# Shaping a minibinder against thioredoxin

A tryptophan sits in a loop of this thioredoxin from Pseudomonadota, between a strand and a helix that together form much of the site for a 65-residue minibinder. All structures and binding outcomes here are computational estimates, and none has been measured.

Target sequence: MADTSVPDFFQRFPMERVTTGELDAELARDDDRIVILFLWGRDCPNCDIAKRQILLTPERFAWPEVRWLHDNVYDDPKMATRFGLHGIPALFVFHRGKKLGRITSWPGADAFVDAVNRQIAATGATA

Starting binder: MKDVYAIIFENGDIIVVINGKMYTFDGVKFYYDEKNGILYIYADGKLKIVKISDDDDDKYVIFIL

In silico complex, binder last:
Amino acid sequence: MADTSVPDFFQRFPMERVTTGELDAELARDDDRIVILFLWGRDCPNCDIAKRQILLTPERFAWPEVRWLHDNVYDDPKMATRFGLHGIPALFVFHRGKKLGRITSWPGADAFVDAVNRQIAATGATA
Amino acid sequence: MKDVYAIIFENGDIIVVINGKMYTFDGVKFYYDEKNGILYIYADGKLKIVKISDDDDDKYVIFIL
């Protein structure tokens, strides 16, 4: 059954779906963008808040320096095991295959945007 | 109801969000106990302890020292 909590989110704000088995290859690509991995699933009010806030101002989250990946951890539970997750949403940030950090749950649009902007500046990531 | 979230980077750049208010730490020493959701931050000469909220309505006690 499709997720109906925020219908059509990934059509309205595209992200690439990656599974646990695909993740290492996707992180190893010769790509200078920051990778943000959005981990979500059903029955997740804070996932819904994150999706709705992104859709309110999608231009704030569409950095040319960022590549968005996502995975539904209820459909791919090995991803939750890989990152030792105890809750969702969770977001992990990488640059050139190196994990830069994590965002626990959804901290709100302003904090999230500020954090990503700081990492773009710190890494020198380019589109 | 307390909403406590964190943005944690390996270089010690950390933003803690408590009920929508941001507290920013630049390049600090820290330890994140992922299993228990407890973030230990050494900043301003103090150990600060933050319990991160989860999706459950049963909220943990928050320690800010």

The binder's first strand pairs with the target's backbone at L100, R102 and T104, ending up near that tryptophan, W106. Each round mutates the running best, initially the starting binder. Residues numbered above 65, along with N46, belong to the target; all others named are the binder's.

## Round 1

Problem: What does Y5->K/G37->M, in the first and fifth strands, do to the starting design?

Solution: The modelled interface improves, and this becomes the running best. Y5 lay against the target's S105, W106 and P107. K5 keeps the first two and adds a hydrogen bond to the W106 backbone. M37 reaches the target's H86, which glycine could not, and binder residues E34 and K35 gain backbone hydrogen bonds to that histidine. Either mutation may be responsible.

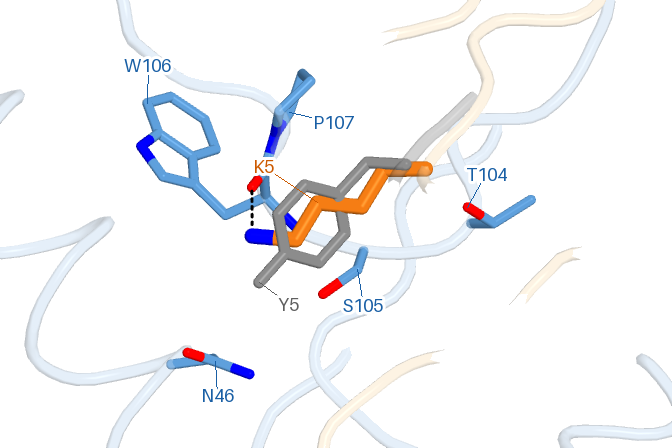
Y5->K near S105, W106 and P107, with the old side chain gray, the new one orange and target residues blue. Here and below, any dashes link polar atoms that lie close in one sampled model; a bond that most other predictions lack is treated as absent in the text.

## Round 2

Problem: How does I7->K/E34->F, in the first strand and a loop, compare with the running best?

Solution: It ranks far lower, with no reliable placement on the target. I7 had nestled among the target's I103, P107, A111 and A115, a nonpolar pocket likely to resist a charge. Phenylalanine at 34 also cannot form the glutamate's salt bridge to R102.

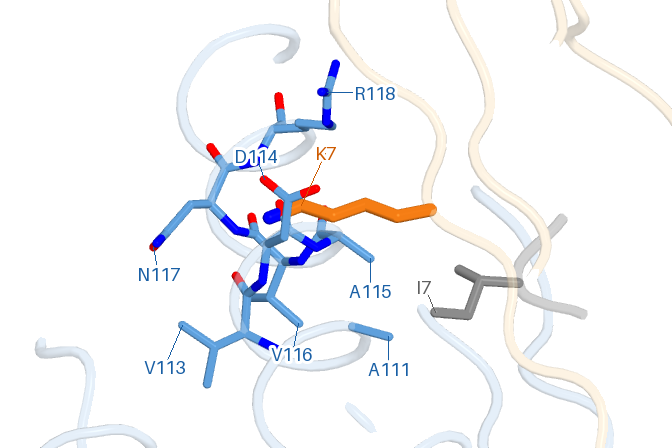
I7->K, superimposed on the earlier design's pose, near target A111, D114 and A115.

## Round 3

Problem: What follows from three strand mutations, F9->T/T24->Y/M37->H?

Solution: The modelled interface deteriorates sharply, and the binder's position becomes uncertain. F9 had spanned the target's V93, L100, G101, A115 and Q119, probably too much surface for a small, polar threonine. T24 only grazed R118 and M37 leaned on H86; their share of the loss is unknown.

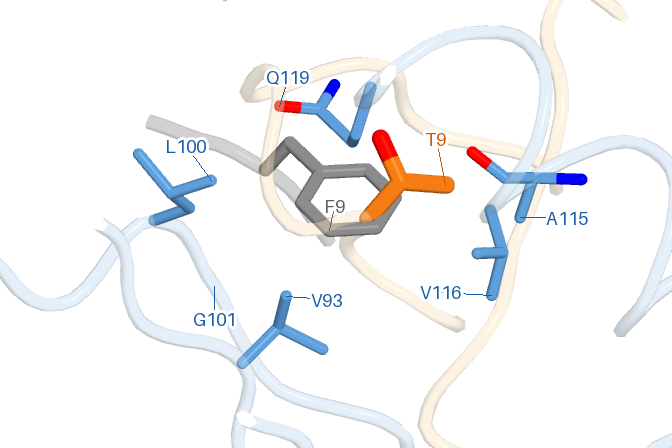
F9->T, overlaid on the earlier design's pose, with target V93, L100, A115 and Q119.

## Round 4

Problem: Where does T24->V/E34->D/D55->T rank?

Solution: It ranks about level, so the running best stays. The shorter D34 keeps the salt bridge to target R102 and the backbone bond to H86, though it no longer packs against R102, and K35 loses its bond to H86. V24 brushes R118 as threonine did. T55 skims N46, where D55 no longer had a lasting contact.

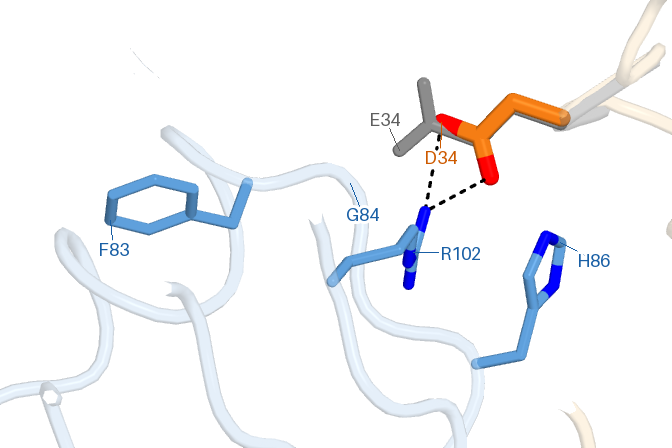
E34->D beside target H86 and R102.

## Round 5

Problem: How does the binder respond to E10->Y/E34->W/D55->Q, all in loops?

Solution: It ranks far worse and finds no dependable pose. E10 had paired with the backbone of target L100 and rested against that residue, while E34 offset the charge of R102. Two bulky aromatics may crowd these positions, though their effects cannot be separated.

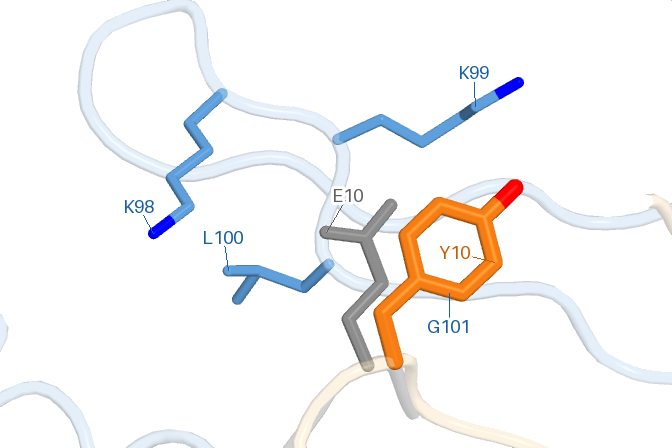
E10->Y near target K98, K99 and L100.

## Round 6

Problem: What is the effect of I8->F/M22->F/K35->Y, which adds three aromatic rings?

Solution: The design ranks lower. F8 keeps its backbone pairing and packing with target R102 and adds T104, while F22 adds D110 to the methionine's contact with A111. However, Y35 loses the backbone bond to H86, and E34 stops packing against R102. The extra ring contacts apparently fail to compensate.

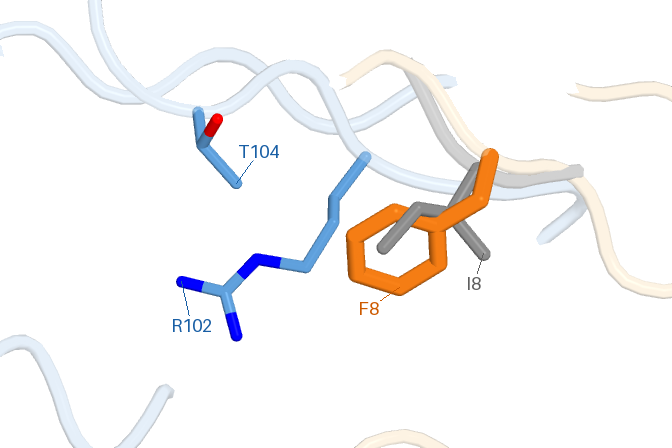
I8->F next to target R102 and T104.

## Round 7

Problem: How does I7->V/N11->Q fare, with one side chain a carbon shorter and the other a carbon longer?

Solution: It ranks worse, and its pose is uncertain. Valine may underfill the pocket that I7 occupied between the target's I103 and A115. N11, in a loop, only grazed Q119 and A122, which makes position 7 the likelier cause, although this is not isolated.

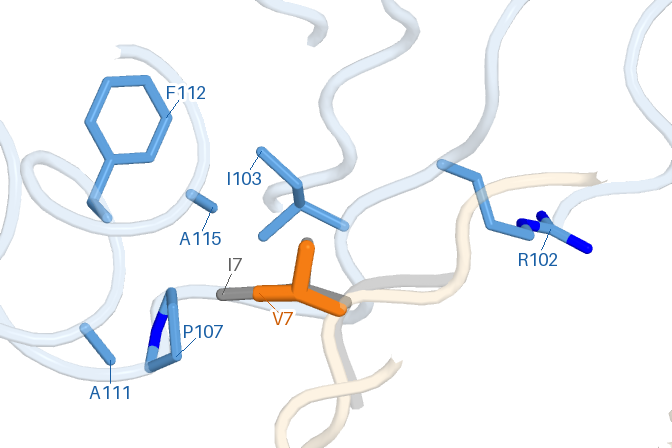
I7->V among target I103, P107, A111 and A115.

## Round 8

Problem: What happens with N19->D/M22->R/I62->D, which introduces three charges?

Solution: The design ranks higher and becomes the running best. In the third strand, M22 touched only the target's A111. R22 keeps that contact, forms a salt bridge with D114 and hydrogen-bonds to the D110 backbone, although K5 loses its packing on W106. Positions 19 and 62, both in loops, have no lasting target contact before or after. Arginine meeting an acidic patch is therefore the most plausible explanation.

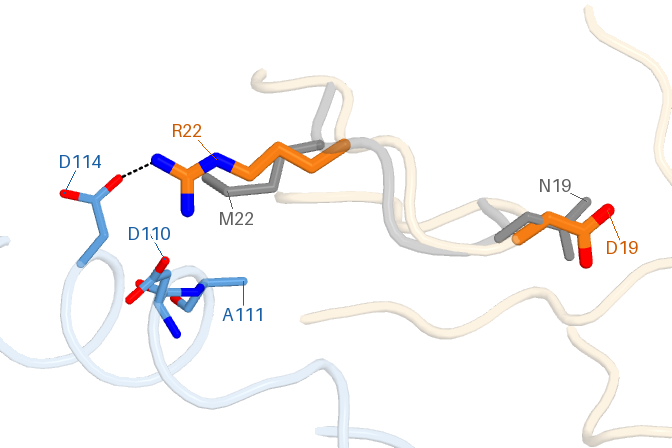
M22->R and N19->D, with target D110, A111 and D114.

## Round 9

Problem: What does D13->L/L65->N, in the second strand and at the chain's end, bring?

Solution: The modelled interface improves, and both mutations carry forward into a new running best. D13 only brushed the target's R118 and Q119. L13 settles against A115 and R118, while F9 gives up its contact with A115. Leucine probably suits the alanine and the arginine's hydrocarbon stem. Position 65 makes no lasting contact in either form.

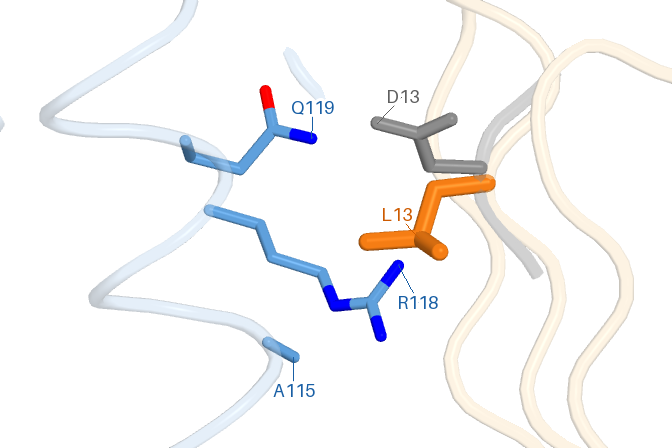
D13->L beside target A115, R118 and Q119.

## Round 10

Problem: How does I7->A/E34->R/K35->V rank against the running best?

Solution: It ranks far lower, and the binder shifts. A7 only grazes the pocket that isoleucine filled. R34 loses the glutamate's contacts with target H86 and R102, perhaps repelled by the latter, and V35 leaves H86. K5, A6 and L13 each lose a contact too. A new bond from V4 to target T104 and the return of F9 to A115 evidently do not offset this.

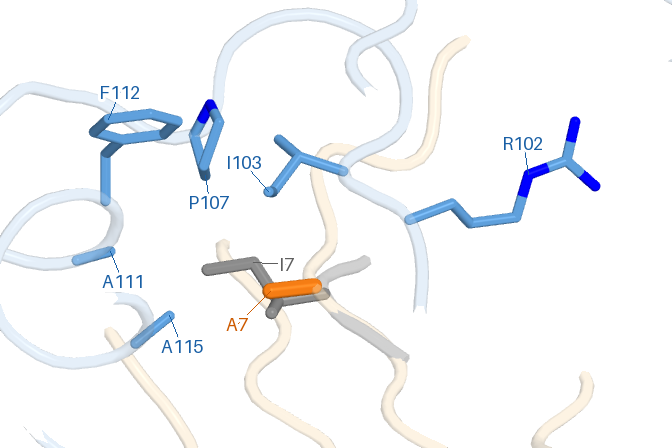
I7->A with target I103, P107, A111 and A115.

## Round 11

Problem: What comes of enlarging three strand residues with A6->H/I7->W/V17->F?

Solution: The modelled interface deteriorates severely, leaving no trustworthy pose. A6 had bonded through its backbone to target T104, I7 filled the nonpolar pocket, and V17 rested on P107. Larger rings in this close-fitting region may keep the paired strands apart.

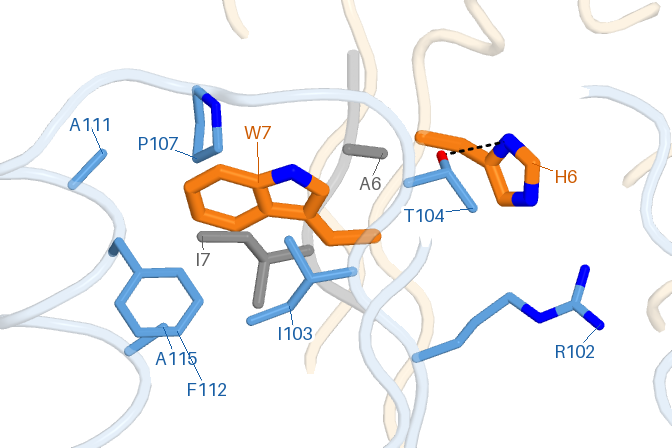
I7->W and A6->H near target I103, T104, P107 and A111.

## Round 12

Problem: What is the result of I8->N/N11->Q/E34->W?

Solution: The variant ranks much worse and cannot be placed with confidence. I8 and E34 had both lain against target R102, and N11 hydrogen-bonds to Q119 in the running best. Asparagine favors strands less than isoleucine does, and tryptophan removes the salt bridge, so several causes are possible.

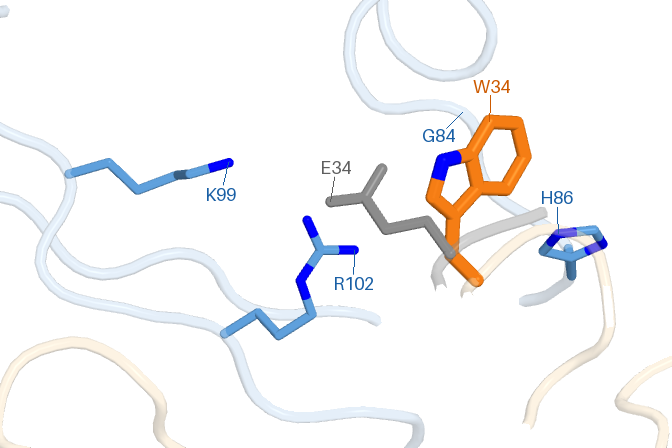
E34->W, superimposed on the earlier design's pose, near target H86 and R102.

## Round 13

Problem: How does the design take E10->L/I15->F/I52->L?

Solution: It ranks far lower, with no settled pose. E10 had contacted target L100, I15 in the second strand met A115, and I52 in the sixth met T104. Phenylalanine may crowd the helix, or E10 may matter beyond its backbone bond, but the contacts do not single out a cause.

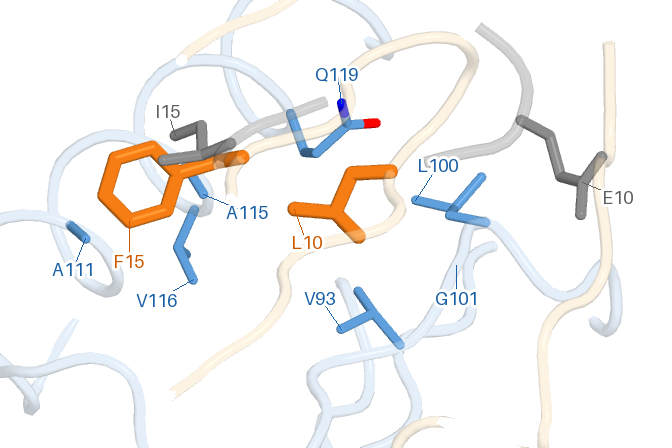
E10->L and I15->F, overlaid on the earlier design's pose, with target L100, A111 and A115.

## Round 14

Problem: What does trimming two strand residues with A6->G/Y32->F do?

Solution: The ranking is essentially unchanged, and the running best stays. G6 retains the bonds to target T104, which need only backbone atoms, and F32 lies against R102 as tyrosine did. K35 regains its bond to H86, while E34 loses its packing and salt bridge with R102, suggesting that this bridge is not indispensable.

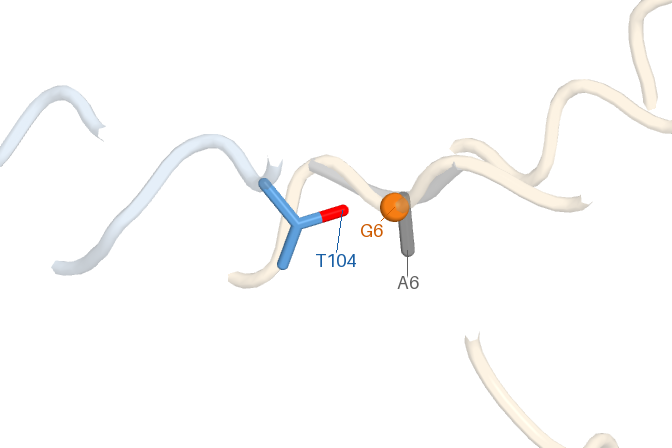
A6->G beside target T104.

## Round 15

Problem: Where does F9->T/M37->A leave the design?

Solution: It ranks far worse, without a credible pose. Threonine is unlikely to cover the target's V93, L100, G101 and Q119 as F9 did, and alanine probably falls short of H86. As in round 3, positions 9 and 37 change together, so neither can be blamed alone.

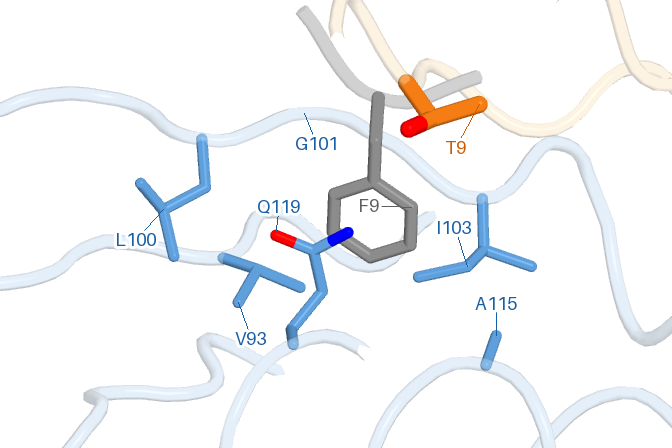
F9->T, superimposed on the earlier design's pose, among target V93, L100, G101 and Q119.

## Round 16

Problem: How does R22->Y/D55->F compare?

Solution: The modelled interface deteriorates. Y22 lies against the target's D110 and A111 but loses the arginine's salt bridge to D114, the probable cost. F55 merely skims I88, where D55 brushed G87 and I88.

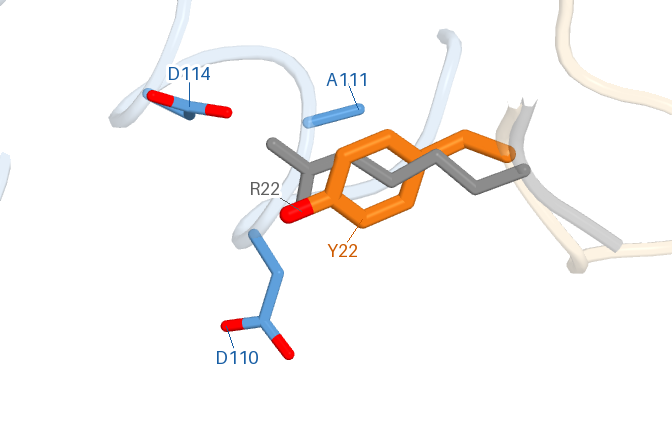
R22->Y with target D110, A111 and D114.

## Round 17

Problem: What is the outcome of R22->E/Y32->Q?

Solution: The design ranks far lower. E22 keeps contact with target A111 but loses D114, and its negative charge is probably unwelcome near two aspartates. Q32 only grazes R102, where the tyrosine ring had rested, and E34 stops packing there too. Both mutations may contribute.

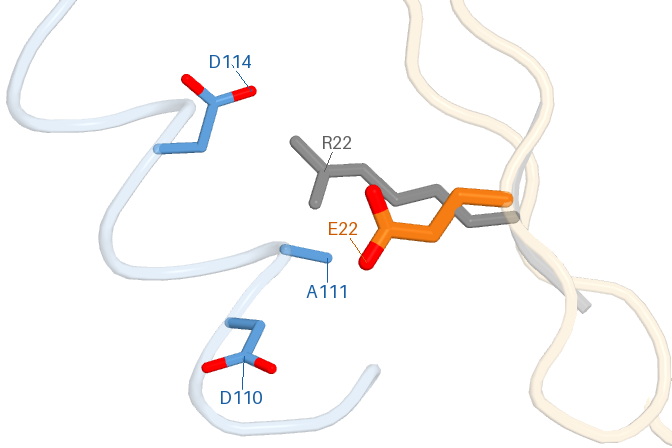
R22->E near target D110, A111 and D114.

## What the target wants

The overall best is the round 9 design, carrying Y5->K/D13->L/N19->D/M22->R/G37->M/I62->D/L65->N. It ranks far higher than the start, and its interface is predicted with confidence.

Final binder: MKDVKAIIFENGLIIVVIDGKRYTFDGVKFYYDEKNMILYIYADGKLKIVKISDDDDDKYVDFIN

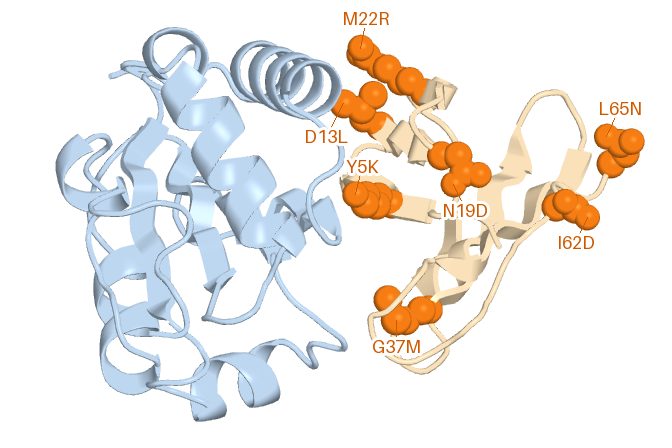
The whole final complex, with the target pale blue, the binder pale orange and side chains that differ from the start as orange spheres.

Since mutations came in groups, preferences at single positions remain inferences. The predictions favor a binder strand whose backbone at 6, 8 and 10 pairs with the target's T104, R102 and L100. On that strand, they favor isoleucine at 7 for the pocket of I103, P107, A111 and A115, and phenylalanine at 9 against V93 and L100. Every variant altering either position ranks lower.

Around this core, the predictions favor lysine at 5 by the W106 backbone, leucine at 13 against A115 and R118, arginine at 22 opposite D114, and methionine at 37 on H86. The target's R102 appears best served by an aromatic ring at 32 and an acid at 34. Glycine at 6 and substitutions at 19, 62 and 65 seem tolerated.

The predictions argue against resizing or charging position 7, shrinking 9, placing an acid at 22, putting a positive or aromatic side chain at 34, and adding bulky rings along the paired strands.